# Interface mutations in a nanobody designed against an Acinetobacter hydrolase-fold protein

The starting design is a nanobody (VHH) modelled against an alpha/beta hydrolase-fold protein from Acinetobacter, with CDR3 lying along a target strand and the framework against a helical surface. All structures and binding effects here are computed and would need experiments to confirm them.

Target sequence: MPFATAFRSLDYTPADLLTGKPAQDPRNPERMSGGSADFRNVILKDIAPWVEQNVKLDAQKRALWGHSYGGLFVLDSLLDGRYFRHFFAASPSLSWADERMMQKIRAVKLVKEPQKHLWLMEGDLLTHTGTQQSANFDANGINKNREILSIFDQQGIESKFLIYPNLKHGEVFKASLLDVLLNKLY

Starting nanobody: QVQLQESGGGLVQAGGSLRLSCAASRSTISIYYMNWYRQPPGMQRELVATINIDGETDYADSVKGRFTISRDRARNTVYLQMNSLKPEDTGVYYCNAEYYNRATGEVTFYWGQGTQVTVSS

This is the structural model for those sequences.
């Protein structure tokens, strides 16, 4: 859906680090990006209260899963630290916008409480070739995931890394979502 | 279960060289991806070099051409040869092992305690 694609770029991505504001998506110039803070406020101030009026939720197990740009939203929401306790970032688009998400993570000092849990989830096939011979450490951002884990380990985030063998970026969507729903929710 | 002990850090002048060693015990390094990280003063840890089970290597852009990761399976040791050192290479260097559980897909990380490298101008 064109509307869904346009909202995904705006809603899932962090604001420009220099201006603090939304801007054109450098990967898709016809779309806006950098609206994640506003989208998160809608979730926390409007949607979550409405859900909790109608459904009793376990506050210790609130989880957020996202793939690709959605993985950026997951990481950005972990840095925000409100409401969610379990974060599942699947093949996050870490190269986007000159590695903006990595720059945020490298600059962050997280509050230690409440305890937050992160799963980084990635495939090991190179997206540009899709062959075993082309797989390397940085295929699909595996080295960037290692760096995130190293930073968050020192900051008290309980973090785990999951590699799905022989999967490309797009294939991680289904595999990670099914894995979360069937094996990882507690 | 692997235990890692780094050595070889110290004070060196810019342009000099150091070789870091990471001795492993309680498990063979043959089943692990082996990494070096560094933590510059006041900054977060950053990945410097990796060597996978098959011996393929990768490096951060800031150290390509100057640093070389290698391993000696017989001595159960991983090395980081650091040449043409710069003041910005100053930091604590950590050895790291990754075990990949093929049955679950999970990766487990094991850390050494770190060794200080100081490069003076």

Numbering is sequential along each chain and follows no antibody scheme. In CDR3, G105 and V107 form backbone-to-backbone hydrogen bonds with target I163 and F161, respectively. Binder Y100 hydrogen-bonds to the target I163 backbone, F109 rests against target L149 and F161, and E98 forms a salt bridge with target R146. In the framework, Q39 and R45 engage target Q154, and R45 also pairs with target D153. From CDR1 and CDR2, Y33 and N52 lie against target F137, while D58 hydrogen-bonds to target N143.

Each variant is made from, and compared with, the best design so far, called the parent. Mutations always refer to the nanobody.

## 1. E56K

Variant E56K has a higher predicted target affinity than its parent. The CDR2 glutamate only grazes target F137, and the lysine makes no persistent target contact. The charge reversal might improve longer-range electrostatics, but the contacts do not explain the gain. E56K is carried forward.

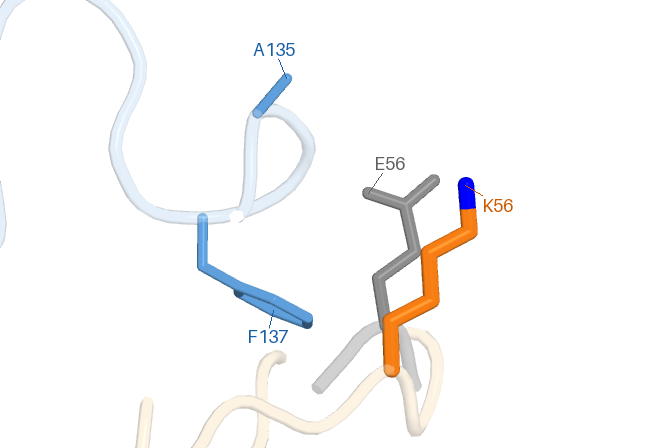
E56K near target A135 and F137, with the old side chain in gray, the new one in orange and target residues in blue. These views use one predicted model apiece and draw its polar contacts as dashes; the description keeps to bonds found in a majority of the models.

## 2. Y100D

The Y100D variant is predicted to bind much less strongly. In the parent, this CDR3 tyrosine hydrogen-bonds to the backbone of target I163. With aspartate, no reliable binding arrangement emerges. A short, charged side chain probably cannot reproduce the tyrosine's reach and is costly to shield from water beside an isoleucine. The parent is retained.

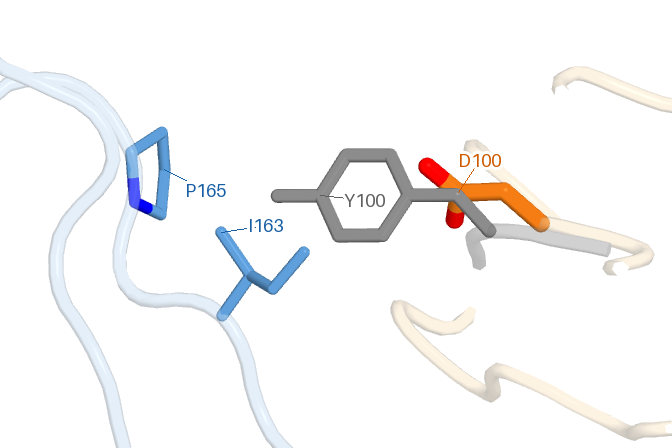
Y100D laid onto the parent's pose, with target I163 and P165.

## 3. N52Y

The predicted effect of N52Y on binding is negative. In this parent, the CDR2 asparagine has no lasting target contact, and the tyrosine merely brushes target N136. The ring may be awkward to accommodate while gaining little packing, although the contacts show no clear cause. N52 stays.

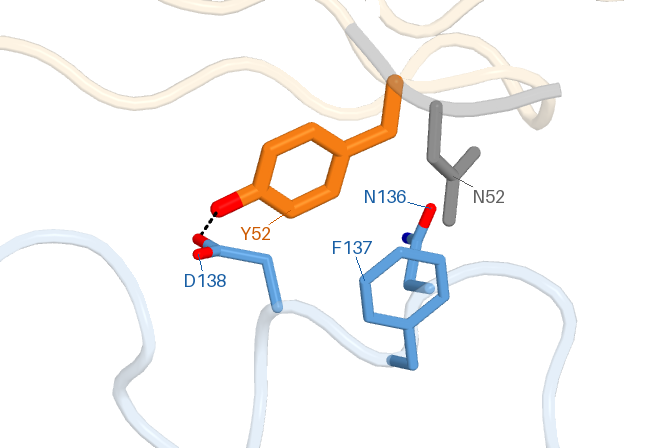
N52Y with target N136, F137 and D138.

## 4. D58P, Y100L and F109Y

Applied to the parent, D58P, Y100L and F109Y together are predicted to strongly disfavor binding, and the complex cannot be modelled with confidence. Proline in CDR2 removes the side chain that hydrogen-bonds to target N143 and restricts the backbone. In CDR3, leucine lacks the hydroxyl of Y100, while Y109 adds a polar group to a ring that lay against hydrophobic target L149 and F161. Any of these could contribute, and none is kept.

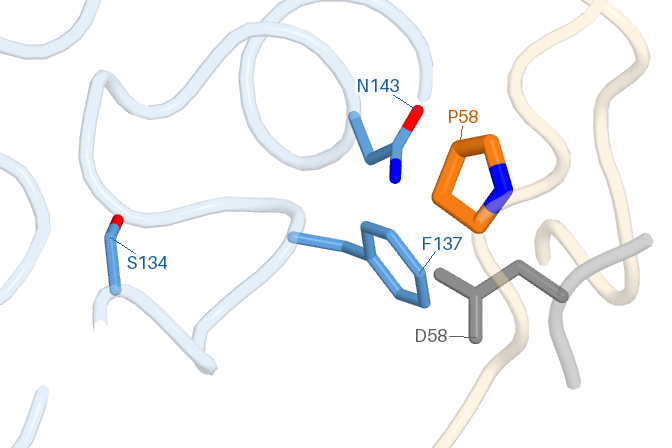
D58P with target S134, F137 and N143.

## 5. N52G

For variant N52G, predicted affinity is similar to the parent's. Neither asparagine nor glycine holds a contact from this CDR2 position, although framework L47 gains packing against target R146. Together with N52Y, this suggests that the side chain contributes little and that removing it is easier than enlarging it. The parent is unchanged.

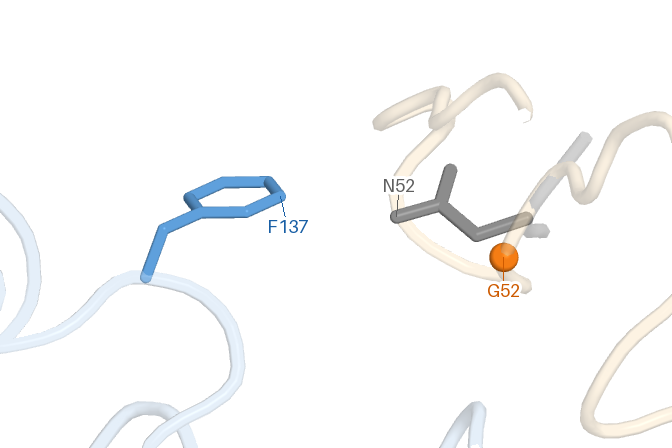
N52G beside target F137.

## 6. D58F

The D58F variant is expected to bind more strongly. This CDR2 position gives up its hydrogen bond to target N143, and the new ring lies against target A139, N140 and N143. Framework Q44 also gains a hydrogen bond to the backbone of target R106. Broader packing plausibly outweighs the lost polar contact, and removing the negative charge may also help. This variant becomes the parent.

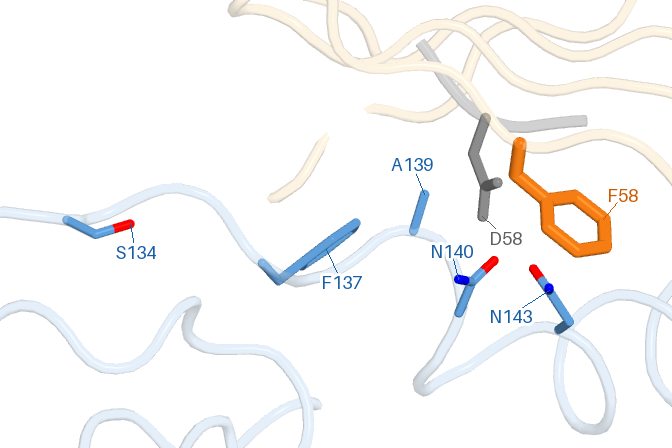
D58F with target S134, F137, A139, N140 and N143.

## 7. N35E, F58Q and G105I

The combined effect of N35E, F58Q and G105I on predicted binding is strongly negative, leaving no dependable pose. N35 in CDR1 only skims target R146, and glutamate adds a charge near an arginine already paired with binder E98. F58Q removes the CDR2 ring from target A139, N140 and N143. G105I puts a beta-branched residue where the CDR3 backbone bonds to target I163. These effects cannot be separated, and the parent stands.

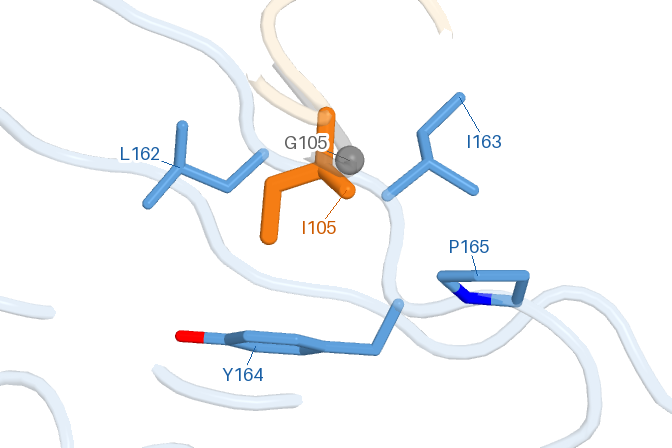
G105I with target L162, I163, Y164 and P165.

## 8. Y100L

Applied alone to the parent, Y100L is predicted to weaken binding sharply, and the model finds no convincing complex. Here the CDR3 tyrosine packs against target F137 and I163 and hydrogen-bonds to the I163 backbone. Leucine is hydrophobic but offers neither the flat ring nor the hydroxyl, so hydrophobicity alone appears insufficient. This mutation could also account for the loss in variant 4. Y100 is retained.

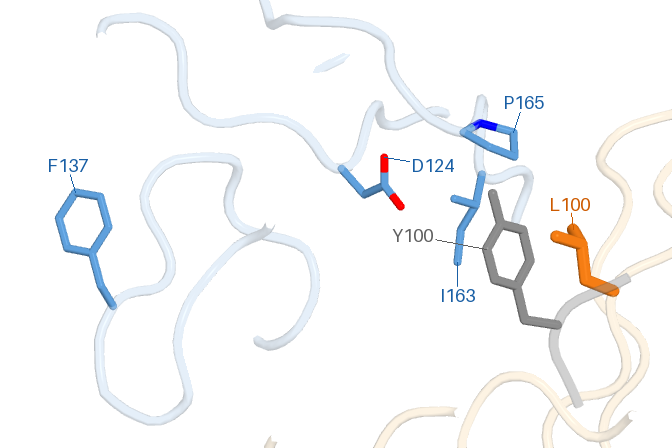
Y100L with target D124, F137, I163 and P165.

## 9. F58L, E106R and V107I

The variant carrying F58L, E106R and V107I has a far lower predicted affinity and no trustworthy pose. Leucine replaces the CDR2 ring that covers target A139, N140 and N143. In CDR3, E106 lightly touches target K160, F161 and L162, so arginine could be repelled by the lysine. Binder V107 fits against target F161 and I163, where even an extra methylene might disturb the backbone pairing. No single cause is isolated, and the set is discarded.

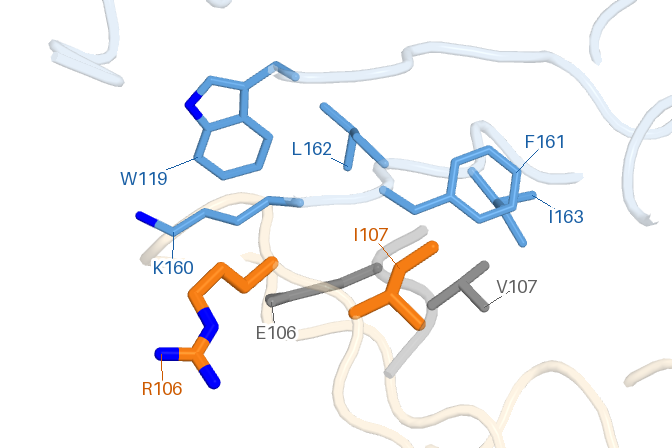
V107I and E106R with target W119, K160, F161, L162 and I163.

## 10. V107R

The V107R variant is predicted to bind far more weakly, with no well-defined complex. The CDR3 valine both pairs its backbone with target F161 and nestles against target F161 and I163. A compact, nonpolar, strand-favoring residue suits that dual role. Arginine probably brings too much length and charge to this hydrophobic patch. V107 stays.

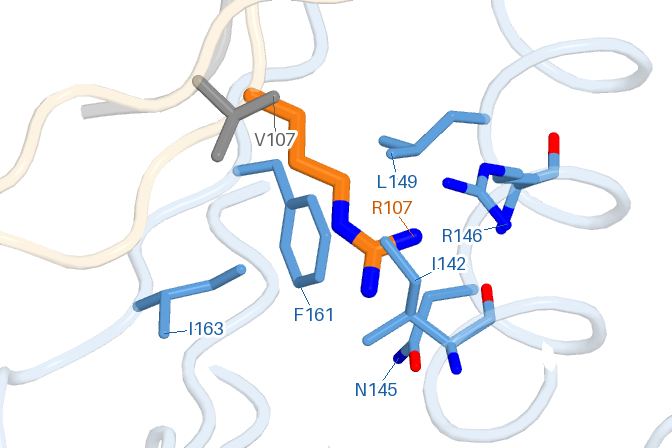
V107R laid onto the parent's pose, with target I142, N145, R146, L149, F161 and I163.

## 11. F58S, R102S and G105L

The predicted effect of F58S, R102S and G105L on binding is positive. In CDR3, L105 keeps the backbone hydrogen bond to target I163 and adds packing against target Y164 and P165, which glycine does not provide. In CDR2, S58 trades the ring's packing for a hydrogen bond to target N143. CDR3 position 102 has no stable contact as either arginine or serine. Elsewhere, binder Y33 now rests on target R146, and binder E106 on target L162.

The leucine's added nonpolar contact is an attractive explanation, but no variant isolates it. All three mutations are carried forward.

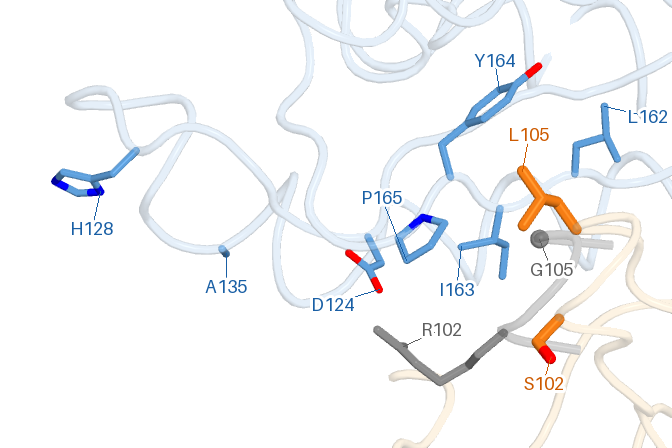
G105L and R102S with target D124, H128, A135, L162, I163, Y164 and P165.

## 12. Y33G, Y100T and L105V

Applied to the new parent, Y33G, Y100T and L105V are predicted to disfavor binding. Glycine in CDR1 retains only a trace of the tyrosine's contact with target R146. In CDR3, T100 loses the hydrogen bond to target I163. V105 preserves its backbone bond but packs against target L162 and Y164 instead of Y164 and P165.

Binder N35 and Y37 pick up contacts with target R146, and N52 with target F137, while Q44 loses its hydrogen bond to the target V108 backbone. These shifts apparently fail to compensate, and the parent is kept. A pose does survive without Y100, so that tyrosine is not an absolute requirement for docking in the model.

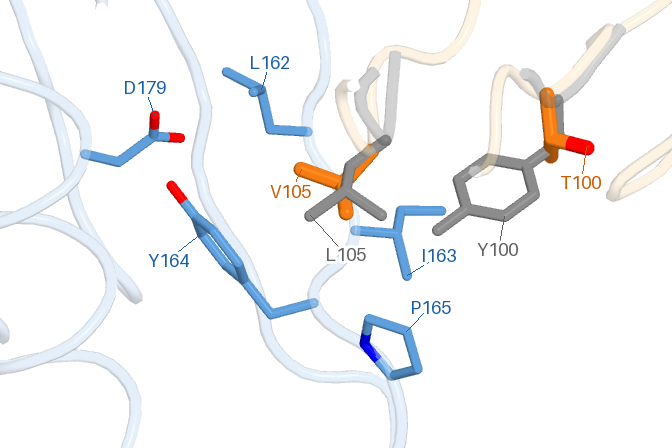
L105V and Y100T with target L162, I163, Y164, P165 and D179.

## 13. T50D, Y100F and V107D

For the variant combining T50D, Y100F and V107D, predicted affinity is much lower, and the pose is unresolved. T50 in CDR2 makes only glancing contact with target N143 and R146, and aspartate adds a charge there. In CDR3, F100 keeps the ring but lacks the hydroxyl for bonding to target I163. D107 places a carboxylate where valine meets nonpolar target F161 and I163. That mismatch would agree with V107R, though responsibility cannot be assigned. None is adopted.

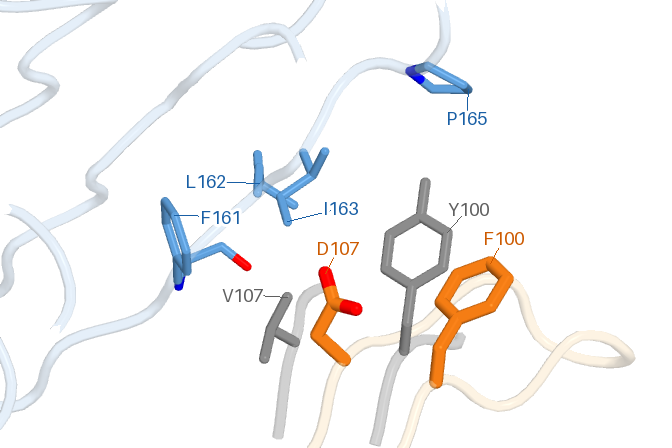
V107D and Y100F laid onto the parent's pose, with target F161, L162, I163 and P165.

## 14. Y33H

The Y33H variant is expected to bind about as strongly as the parent. The CDR1 tyrosine lies against target R146, whereas histidine lies against target F137. One ring contact seems to substitute for another, suggesting some latitude at this position. The parent is retained.

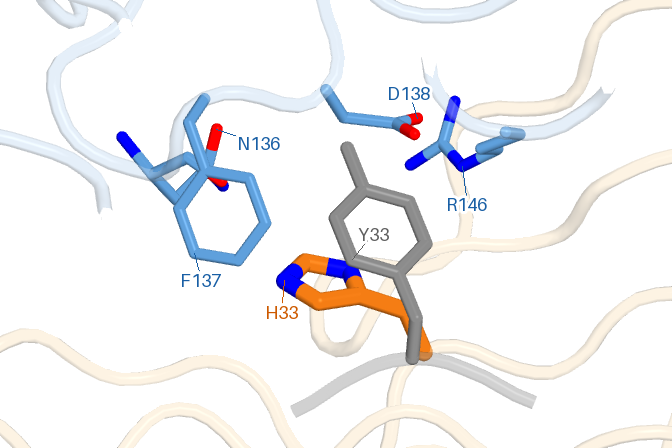
Y33H with target N136, F137, D138 and R146.

## 15. Y33F, E98D and E106Y

The joint effect of Y33F, E98D and E106Y on computed binding is strongly negative, with no credible pose. F33 removes the hydroxyl from the CDR1 ring beside target R146. In CDR3, D98 keeps the charge but may be too short to maintain the salt bridge to that arginine. Y106 introduces a bulky ring where glutamate lies against target W119 and L162. The individual contributions are unknown, and the parent stands.

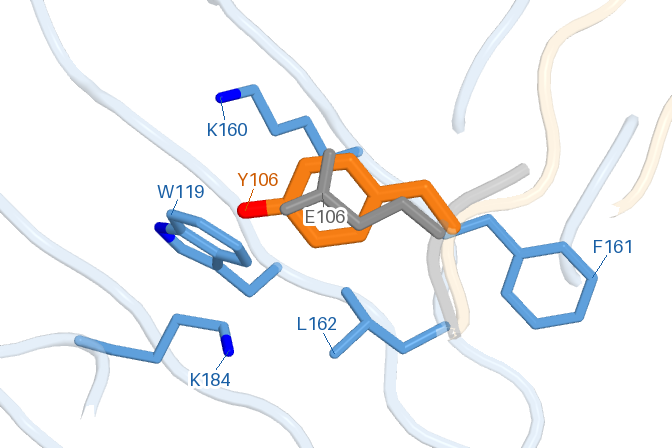
E106Y with target W119, K160, F161, L162 and K184.

## The best design

Variant 11 is the best overall. It differs from the start by E56K, D58S, R102S and G105L, has a confidently modelled interface, and is predicted to bind far more strongly than the starting nanobody.

Final sequence: QVQLQESGGGLVQAGGSLRLSCAASRSTISIYYMNWYRQPPGMQRELVATINIDGKTSYADSVKGRFTISRDRARNTVYLQMNSLKPEDTGVYYCNAEYYNSATLEVTFYWGQGTQVTVSS

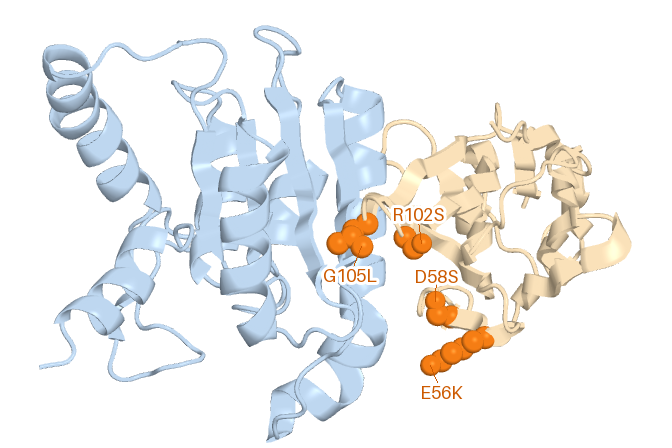
The final complex, with the target in pale blue, the nanobody in pale orange and the side chains that differ from the start as orange spheres.

## What the target wants from a binder

The predictions favor a CDR3 that pairs its backbone with target F161 and I163 and covers the neighboring nonpolar surface. Single mutations most clearly support tyrosine at binder position 100 and a compact hydrophobic residue, valine, at 107. The best design also uses L105 against target Y164 and P165, F109 against target L149 and F161, and E98 paired with target R146, although these are only tested in combinations.

On the helical surface, framework Y37, Q39, Q44, R45, L47 and W111 supply packing and polar contacts, including the salt bridge from R45 to target D153. They are never mutated, so their importance is inferred from the structure alone.

The periphery allows more choice. Binder position 58 can meet target N143 through aromatic packing or a serine hydrogen bond, position 33 accepts tyrosine or histidine, and lysine is preferred over glutamate at 56. The predictions argue against a bulky ring at 52, aspartate or leucine at 100, and a charged side chain at 107.